Reading mutations at a nanobody interface

The nanobody covers a stretch of helices and adjoining loops, mixing hydrophobic and polar side chains, on Cx9C motif-containing protein 4, a mitochondrial protein from Exobasidiomycetes.

Target: MPSDNLDGDSPCHPHACAIQSCMQKTWDQDKCQALIDDLHRCCARFYIKKPGAATESCPLESVVRKRLKGMNEDGLLKDMEKNAK

Starting nanobody: DVQLVESGGGSVQAGGSLRLSCAASGKILNARNNGWFRQAPGKEREGVAAGYYNWIPTYYADSVKGRFTVSLDNAENTVYLQMNSLKPEDTALYYCAAFSEWYHTKQPAGKPGYWGQGTQVTVSS

Predicted starting complex, target first:
Amino acid sequence: MPSDNLDGDSPCHPHACAIQSCMQKTWDQDKCQALIDDLHRCCARFYIKKPGAATESCPLESVVRKRLKGMNEDGLLKDMEKNAK
Amino acid sequence: DVQLVESGGGSVQAGGSLRLSCAASGKILNARNNGWFRQAPGKEREGVAAGYYNWIPTYYADSVKGRFTVSLDNAENTVYLQMNSLKPEDTALYYCAAFSEWYHTKQPAGKPGYWGQGTQVTVSS
């Protein structure tokens, strides 16, 4: 499992690299969907820990919230909404 | 409901350059969920390059690394494939393809769900 690296220079970057490697090998997003979901979970944890921050490996916080709704991640979404306010 | 329109194909001599464009319509995709694929006669379709999401690094087939570059124009919802130092083995029908966004994963989208018609690239020696 990729490291979150939330306190490092490139939060969630190992998750992005895992997706890149999977896509380069399979050329099939569905085979890599679990890794894509894991990135979004990492990005949720990043925004919970550092509200208002940004990292190259994460979509905007608003995009992450939208995608968490589709992933049935109500717990992370609730934590994001609480800390972002 | 997504439509992909490729353009920019043509004939060039070896060593030449071409720039392919893929314009996407609809709201299912942004240009960063696209990949470029190609198929030469008698061969299986192969992945060439993809520039998915600004949070995932661009990736390329080994056969095109250093020669092909993907770029994106988010304002125009268009993905470009710059092809330099073209070789006869690059001759193929080039497709832009779009994968489902994860927020559309209610559908079983294990394959690219949307493909363009393709644009022919012919490289003569």

All structures and binding changes here are computed, reflecting a model's assessment of each interface rather than any measurement. Numbering is sequential along each chain, not by antibody convention. Mutations are always in the binder. Each design is compared with its parent, the best so far, and replaces it only if predicted to be better.

Do P57V in CDR2 and W102M in CDR3 hurt or help binding?

Prediction: They hurt. In the parent, P57 rests against target A16 and Q20, and W102 against target R67. The variant has no reliable modelled pose, so neither mutation can be singled out.

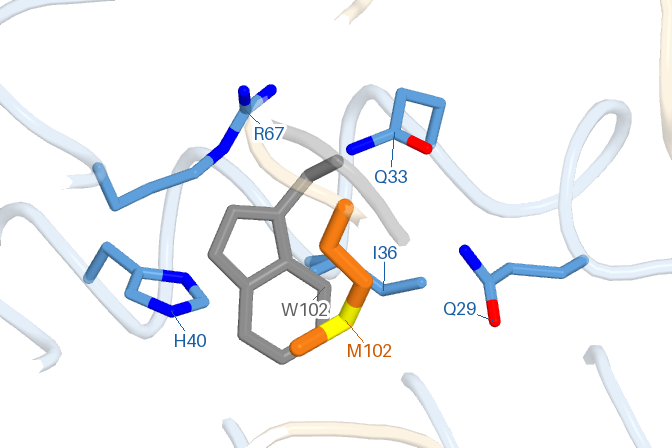
W102M near target Q29, I36, H40 and R67, with the old side chain gray, the new one orange and the target blue. Only one of the repeated predictions is pictured each time, with dashes for its possible hydrogen bonds; the description keeps to bonds found in a majority of the models.

Is the effect of N33F, N54G and Y59I on affinity positive, negative or null?

Prediction: Positive, making this the parent. In CDR1, N33 has no stable contact, whereas F33 reaches target I19 and M23, plausibly burying hydrophobic surface. In CDR2, I59 keeps the tyrosine's contacts with target Q20, M23, Q24 and W27, while G54, like the asparagine, only grazes target E56. Binder F99 also gains target M23.

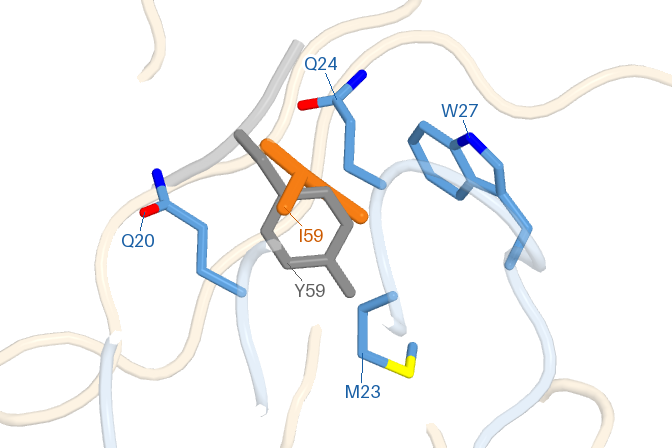
Y59I beside target Q20, M23, Q24 and W27.

Do F33M, P57E and Y103L make the binder stickier?

Prediction: No, less sticky. The mutations remove the F33 ring from target I19 and M23, the proline from target A16 and Q20, and the CDR3 tyrosine that hydrogen-bonds to target K66. Without a dependable pose, the cause remains open.

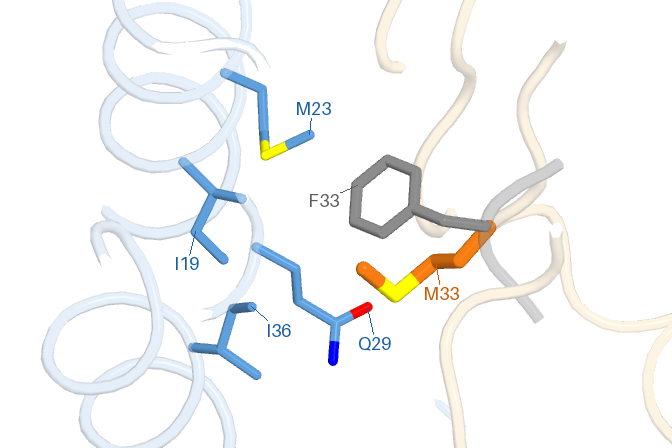
F33M with target I19, M23, Q29 and I36.

Do N30E, P57R, T58R and A109L improve or worsen binding?

Prediction: They improve it, and all are carried forward. Previously uninvolved, CDR1 position 30 now forms a salt bridge with target K66. R57 retains the proline's contacts, adding hydrogen bonds to target H13 and Q20 and a salt bridge to E56. R58 keeps a backbone bond to target Q20, but L109 loses those to Q29 and D30. The pose shifts, bringing F33 onto target Q29 and I36. The complementary charges may contribute, though no mutation is isolated.

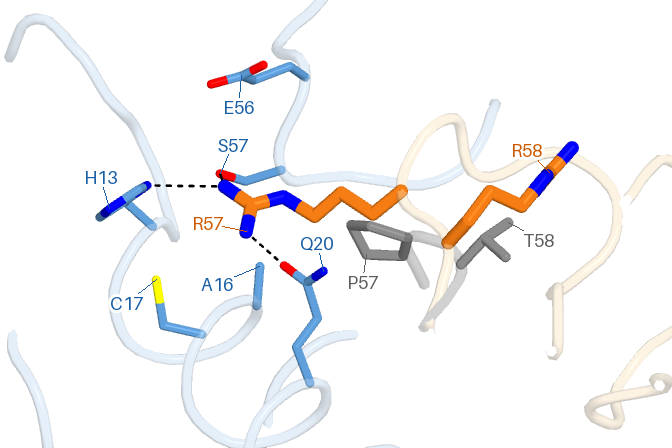
P57R and T58R near target H13, Q20 and E56, with the old binder laid onto the new pose.

Do R57V and I59H hurt or help binding?

Prediction: They hurt badly, and no credible pose emerges. Valine cannot reproduce the polar bonds of R57, and histidine may be too polar for the place I59 fills beside target M23 and W27.

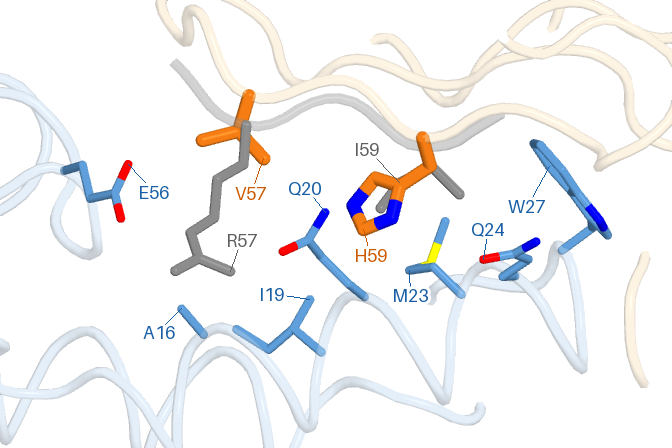
R57V and I59H near target Q20, M23, W27 and E56, with the variant laid onto the parent's pose.

Is the effect of F33I, A50W, Y52D and G54A positive, negative or null?

Prediction: Strongly negative. In a shifted pose, I33 loses the phenylalanine's contacts, while CDR2's much enlarged W50 occupies target I19, M23 and W27. D52 gives up the tyrosine's hold on target H40 and P59, and A54 lacks the glycine's backbone hydrogen bond to target L60. The tryptophan's new contacts apparently cannot offset these losses.

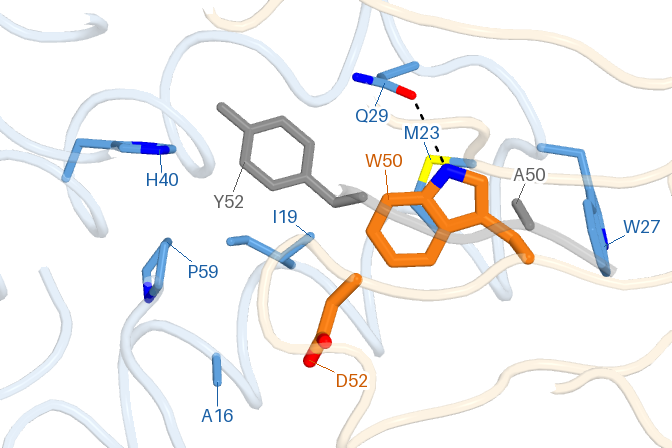
A50W and Y52D with target I19, M23, W27, H40 and P59.

Do I56P and I59Y make the binder stickier?

Prediction: No, less sticky. I56 lies against target E56, which P56 only brushes. Y59 gains target I19 but loses Q24 and W27, and binder R58 loses its bond to target Q20. The larger ring may fit this pose less well than isoleucine.

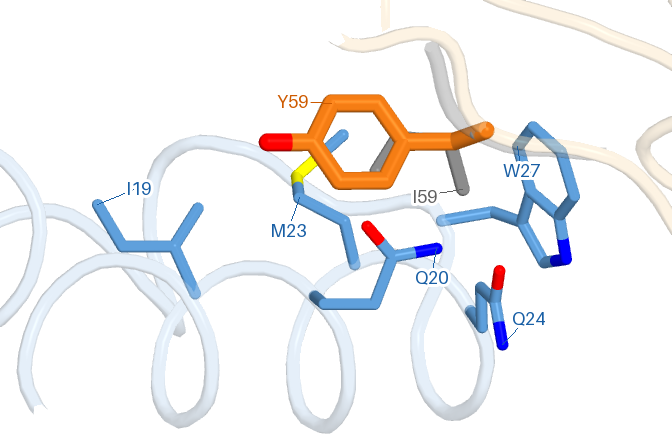
I59Y among target I19, Q20, M23, Q24 and W27.

Do G54Y and F99L improve or worsen binding?

Prediction: They worsen it greatly. Y54 loses the backbone bond to target L60 and finds no lasting substitute. In CDR3, F99 covers target M23, W27 and Q29, whereas the smaller L99 only skims Q29 and D30. Either loss could matter.

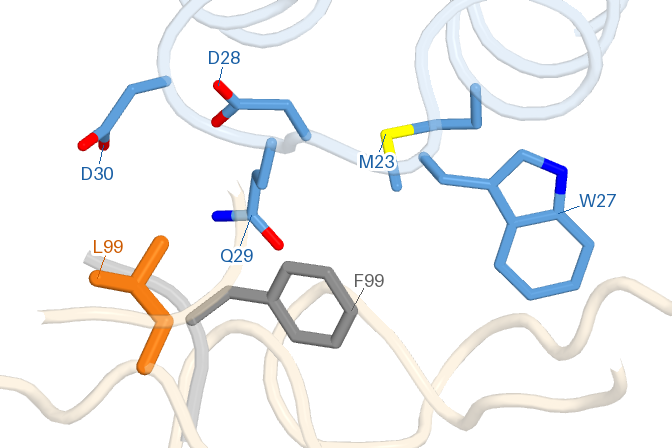
F99L near target M23, W27, Q29 and D30.

Do R32Y, I56V and I59E hurt or help binding?

Prediction: They hurt badly, leaving the pose uncertain. In the parent, CDR1's R32 hardly reaches target Q29, and I56 contacts target E56. The likeliest suspect is E59, which would put a charge against hydrophobic target M23 and W27.

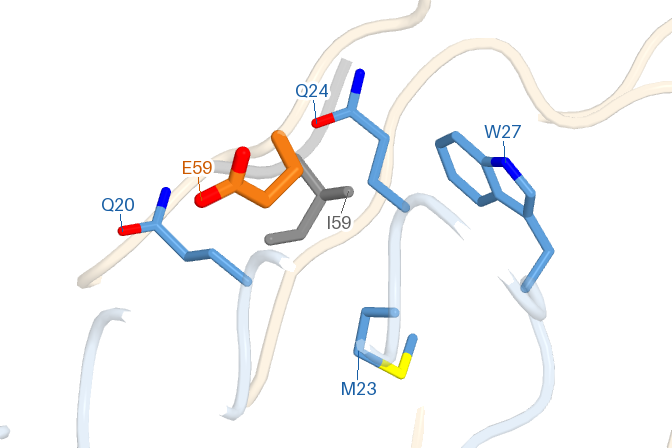
I59E near target Q20, M23, Q24 and W27, with the variant laid onto the parent's pose.

Is the effect of F33Y and G54Y positive, negative or null?

Prediction: Strongly negative. Y33 hydrogen-bonds to the backbone of target W27 but leaves I19, M23 and I36. Y54 trades the bond to target L60 for contacts with H40, P59 and V63. The pose moves, and binder E30 loses its salt bridge. New hydrogen bonds seem poor compensation for the original fit.

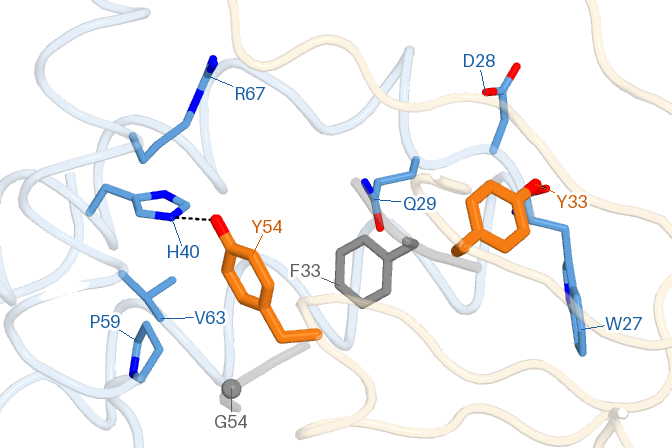
F33Y and G54Y with target W27, Q29, H40, P59 and V63.

Do R57E and Y103R make the binder stickier?

Prediction: No, about equally sticky, so the parent stays. E57 loses the arginine's bonds to target H13, Q20 and E56, while position 103 goes from grazing target G70 to no consistent contact. The contacts do not explain this tolerance, which cautions against treating R57 as essential.

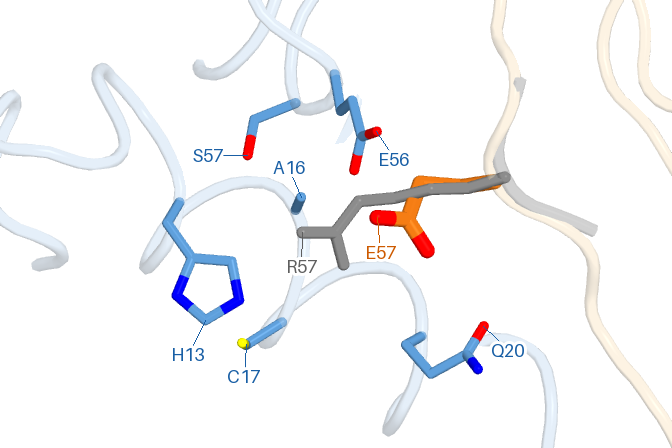
R57E near target H13, A16, Q20 and E56.

Do Y52F and I56P improve or worsen binding?

Prediction: They improve it, giving a new parent. F52 loses the tyrosine's hydrogen bond and packing with target H40 but stays on P59, so the hydroxyl appears dispensable. P56 keeps contact with target E56 and may stiffen CDR2, and binder W102 gains target Q29. Since I56P fares poorly alongside I59Y, its value may depend on its partners.

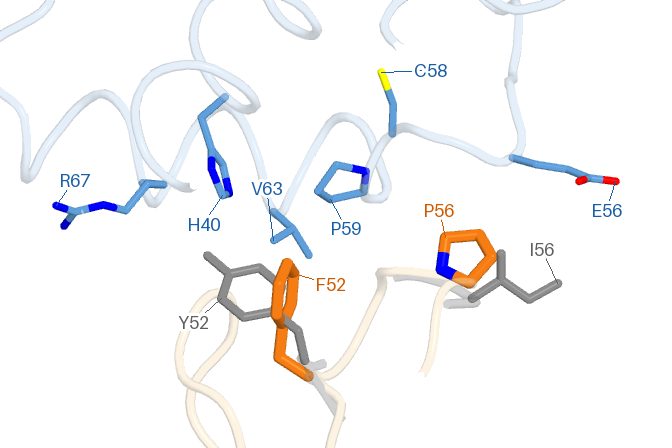
Y52F and I56P with target H40, E56 and P59.

Do A31L, R57T, I59Y and Y103K hurt or help binding?

Prediction: They hurt badly. T57 loses the arginine's hydrogen bonds to target H13, Q20 and S57, and Y59 again abandons target Q24 and W27. L31, like the alanine, has no settled contact, and K103 merely grazes target R67. The CDR2 losses are the more plausible cause.

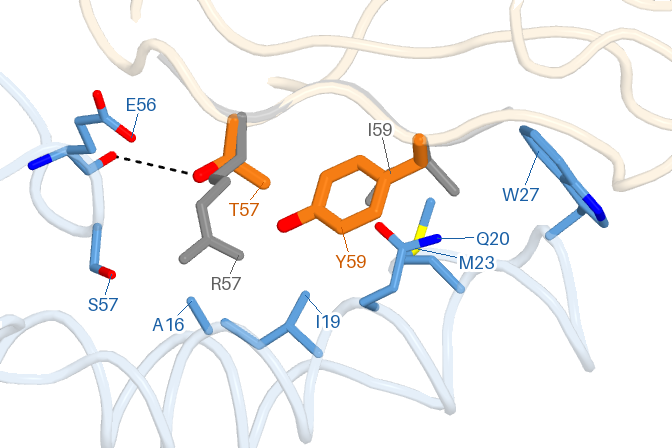
I59Y and R57T near target Q20, M23, W27 and E56.

Is the effect of A31L and N34M positive, negative or null?

Prediction: Positive, and both CDR1 mutations are kept. Here L31 reaches target K66 and R67, which alanine does not, probably resting on their hydrocarbon stems. Position 34 has no steady target contact before or after, so any contribution is likely indirect. Binder A50 also gains target W27, and Y103 gains G70.

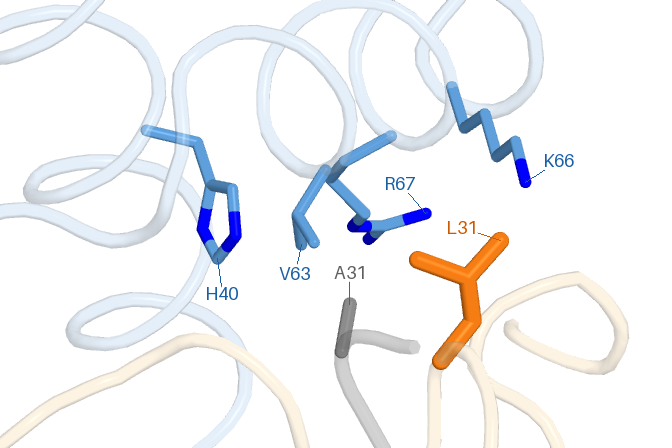
A31L near target V63, K66 and R67.

Do R57T, F99T, P108N and G113L make the binder stickier?

Prediction: No, far less sticky. T57 touches target Q20 without the arginine's hydrogen bonds. T99 leaves target M23 and W27, N108 loses the proline's contact with target D30, and position 113 stays off the interface. Losing the F99 ring is again a plausible cost.

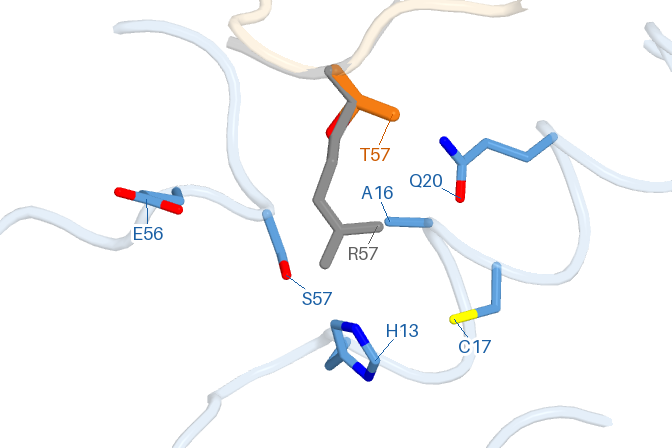
R57T near target H13, A16, Q20 and S57.

Do G54I and Y103F improve or worsen binding?

Prediction: They worsen it greatly. I54 meets target P59 but forfeits the backbone bond to L60. F103 lacks the hydroxyl for bonding to the backbone of target K66, and leaves G70. The pose shifts, pulling F33 from target Q29 and I36. Every replacement of G54 loses the L60 bond, suggesting that this close approach needs glycine's small size or flexibility.

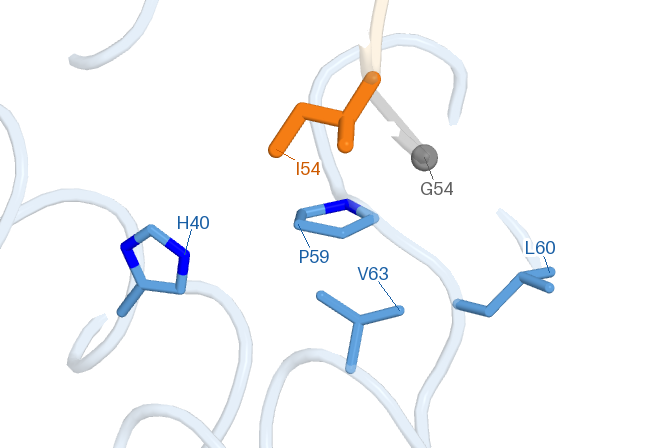
G54I with target H40, P59, L60 and V63.

The best design overall carries N30E, A31L, N33F, N34M, Y52F, N54G, I56P, P57R, T58R, Y59I and A109L. It is predicted to bind far better than the start, with a confidently modelled interface.

Final nanobody: DVQLVESGGGSVQAGGSLRLSCAASGKILELRFMGWFRQAPGKEREGVAAGFYGWPRRIYADSVKGRFTVSLDNAENTVYLQMNSLKPEDTALYYCAAFSEWYHTKQPLGKPGYWGQGTQVTVSS

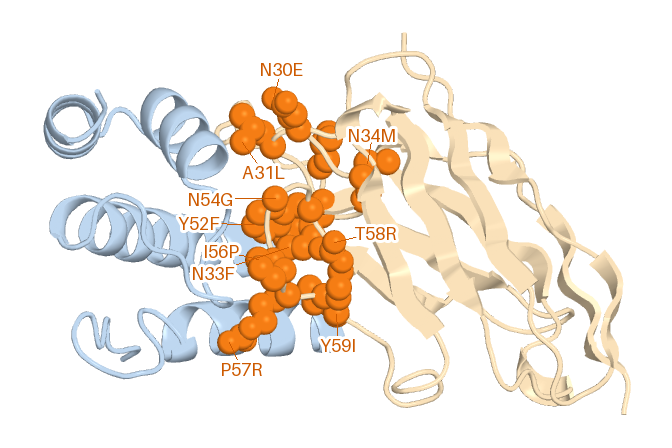
The final complex, with the target pale blue, the binder pale orange and side chains differing from the start as orange spheres.

The predictions favor hydrophobic cover for target I19, M23, W27 and I36, shared among binder F33, I59 and F99. They also favor glycine at binder 54, backbone to backbone with target L60, flanked by aromatic F52 and W55 on target P59. Around this core, binder E30 and L31 supply an acid and a hydrophobic side chain for target K66, while W102 spans target Q29, I36, H40 and R67. Binder R57 suits the polar patch at target H13 and Q20, although one glutamate design does about as well.

Because the mutations come in groups, these preferences are inferences. The predictions argue against adding a side chain at binder 54, replacing phenylalanine at 33 or 99, using valine or threonine at 57, and putting polar, charged or bulky aromatic residues at 59.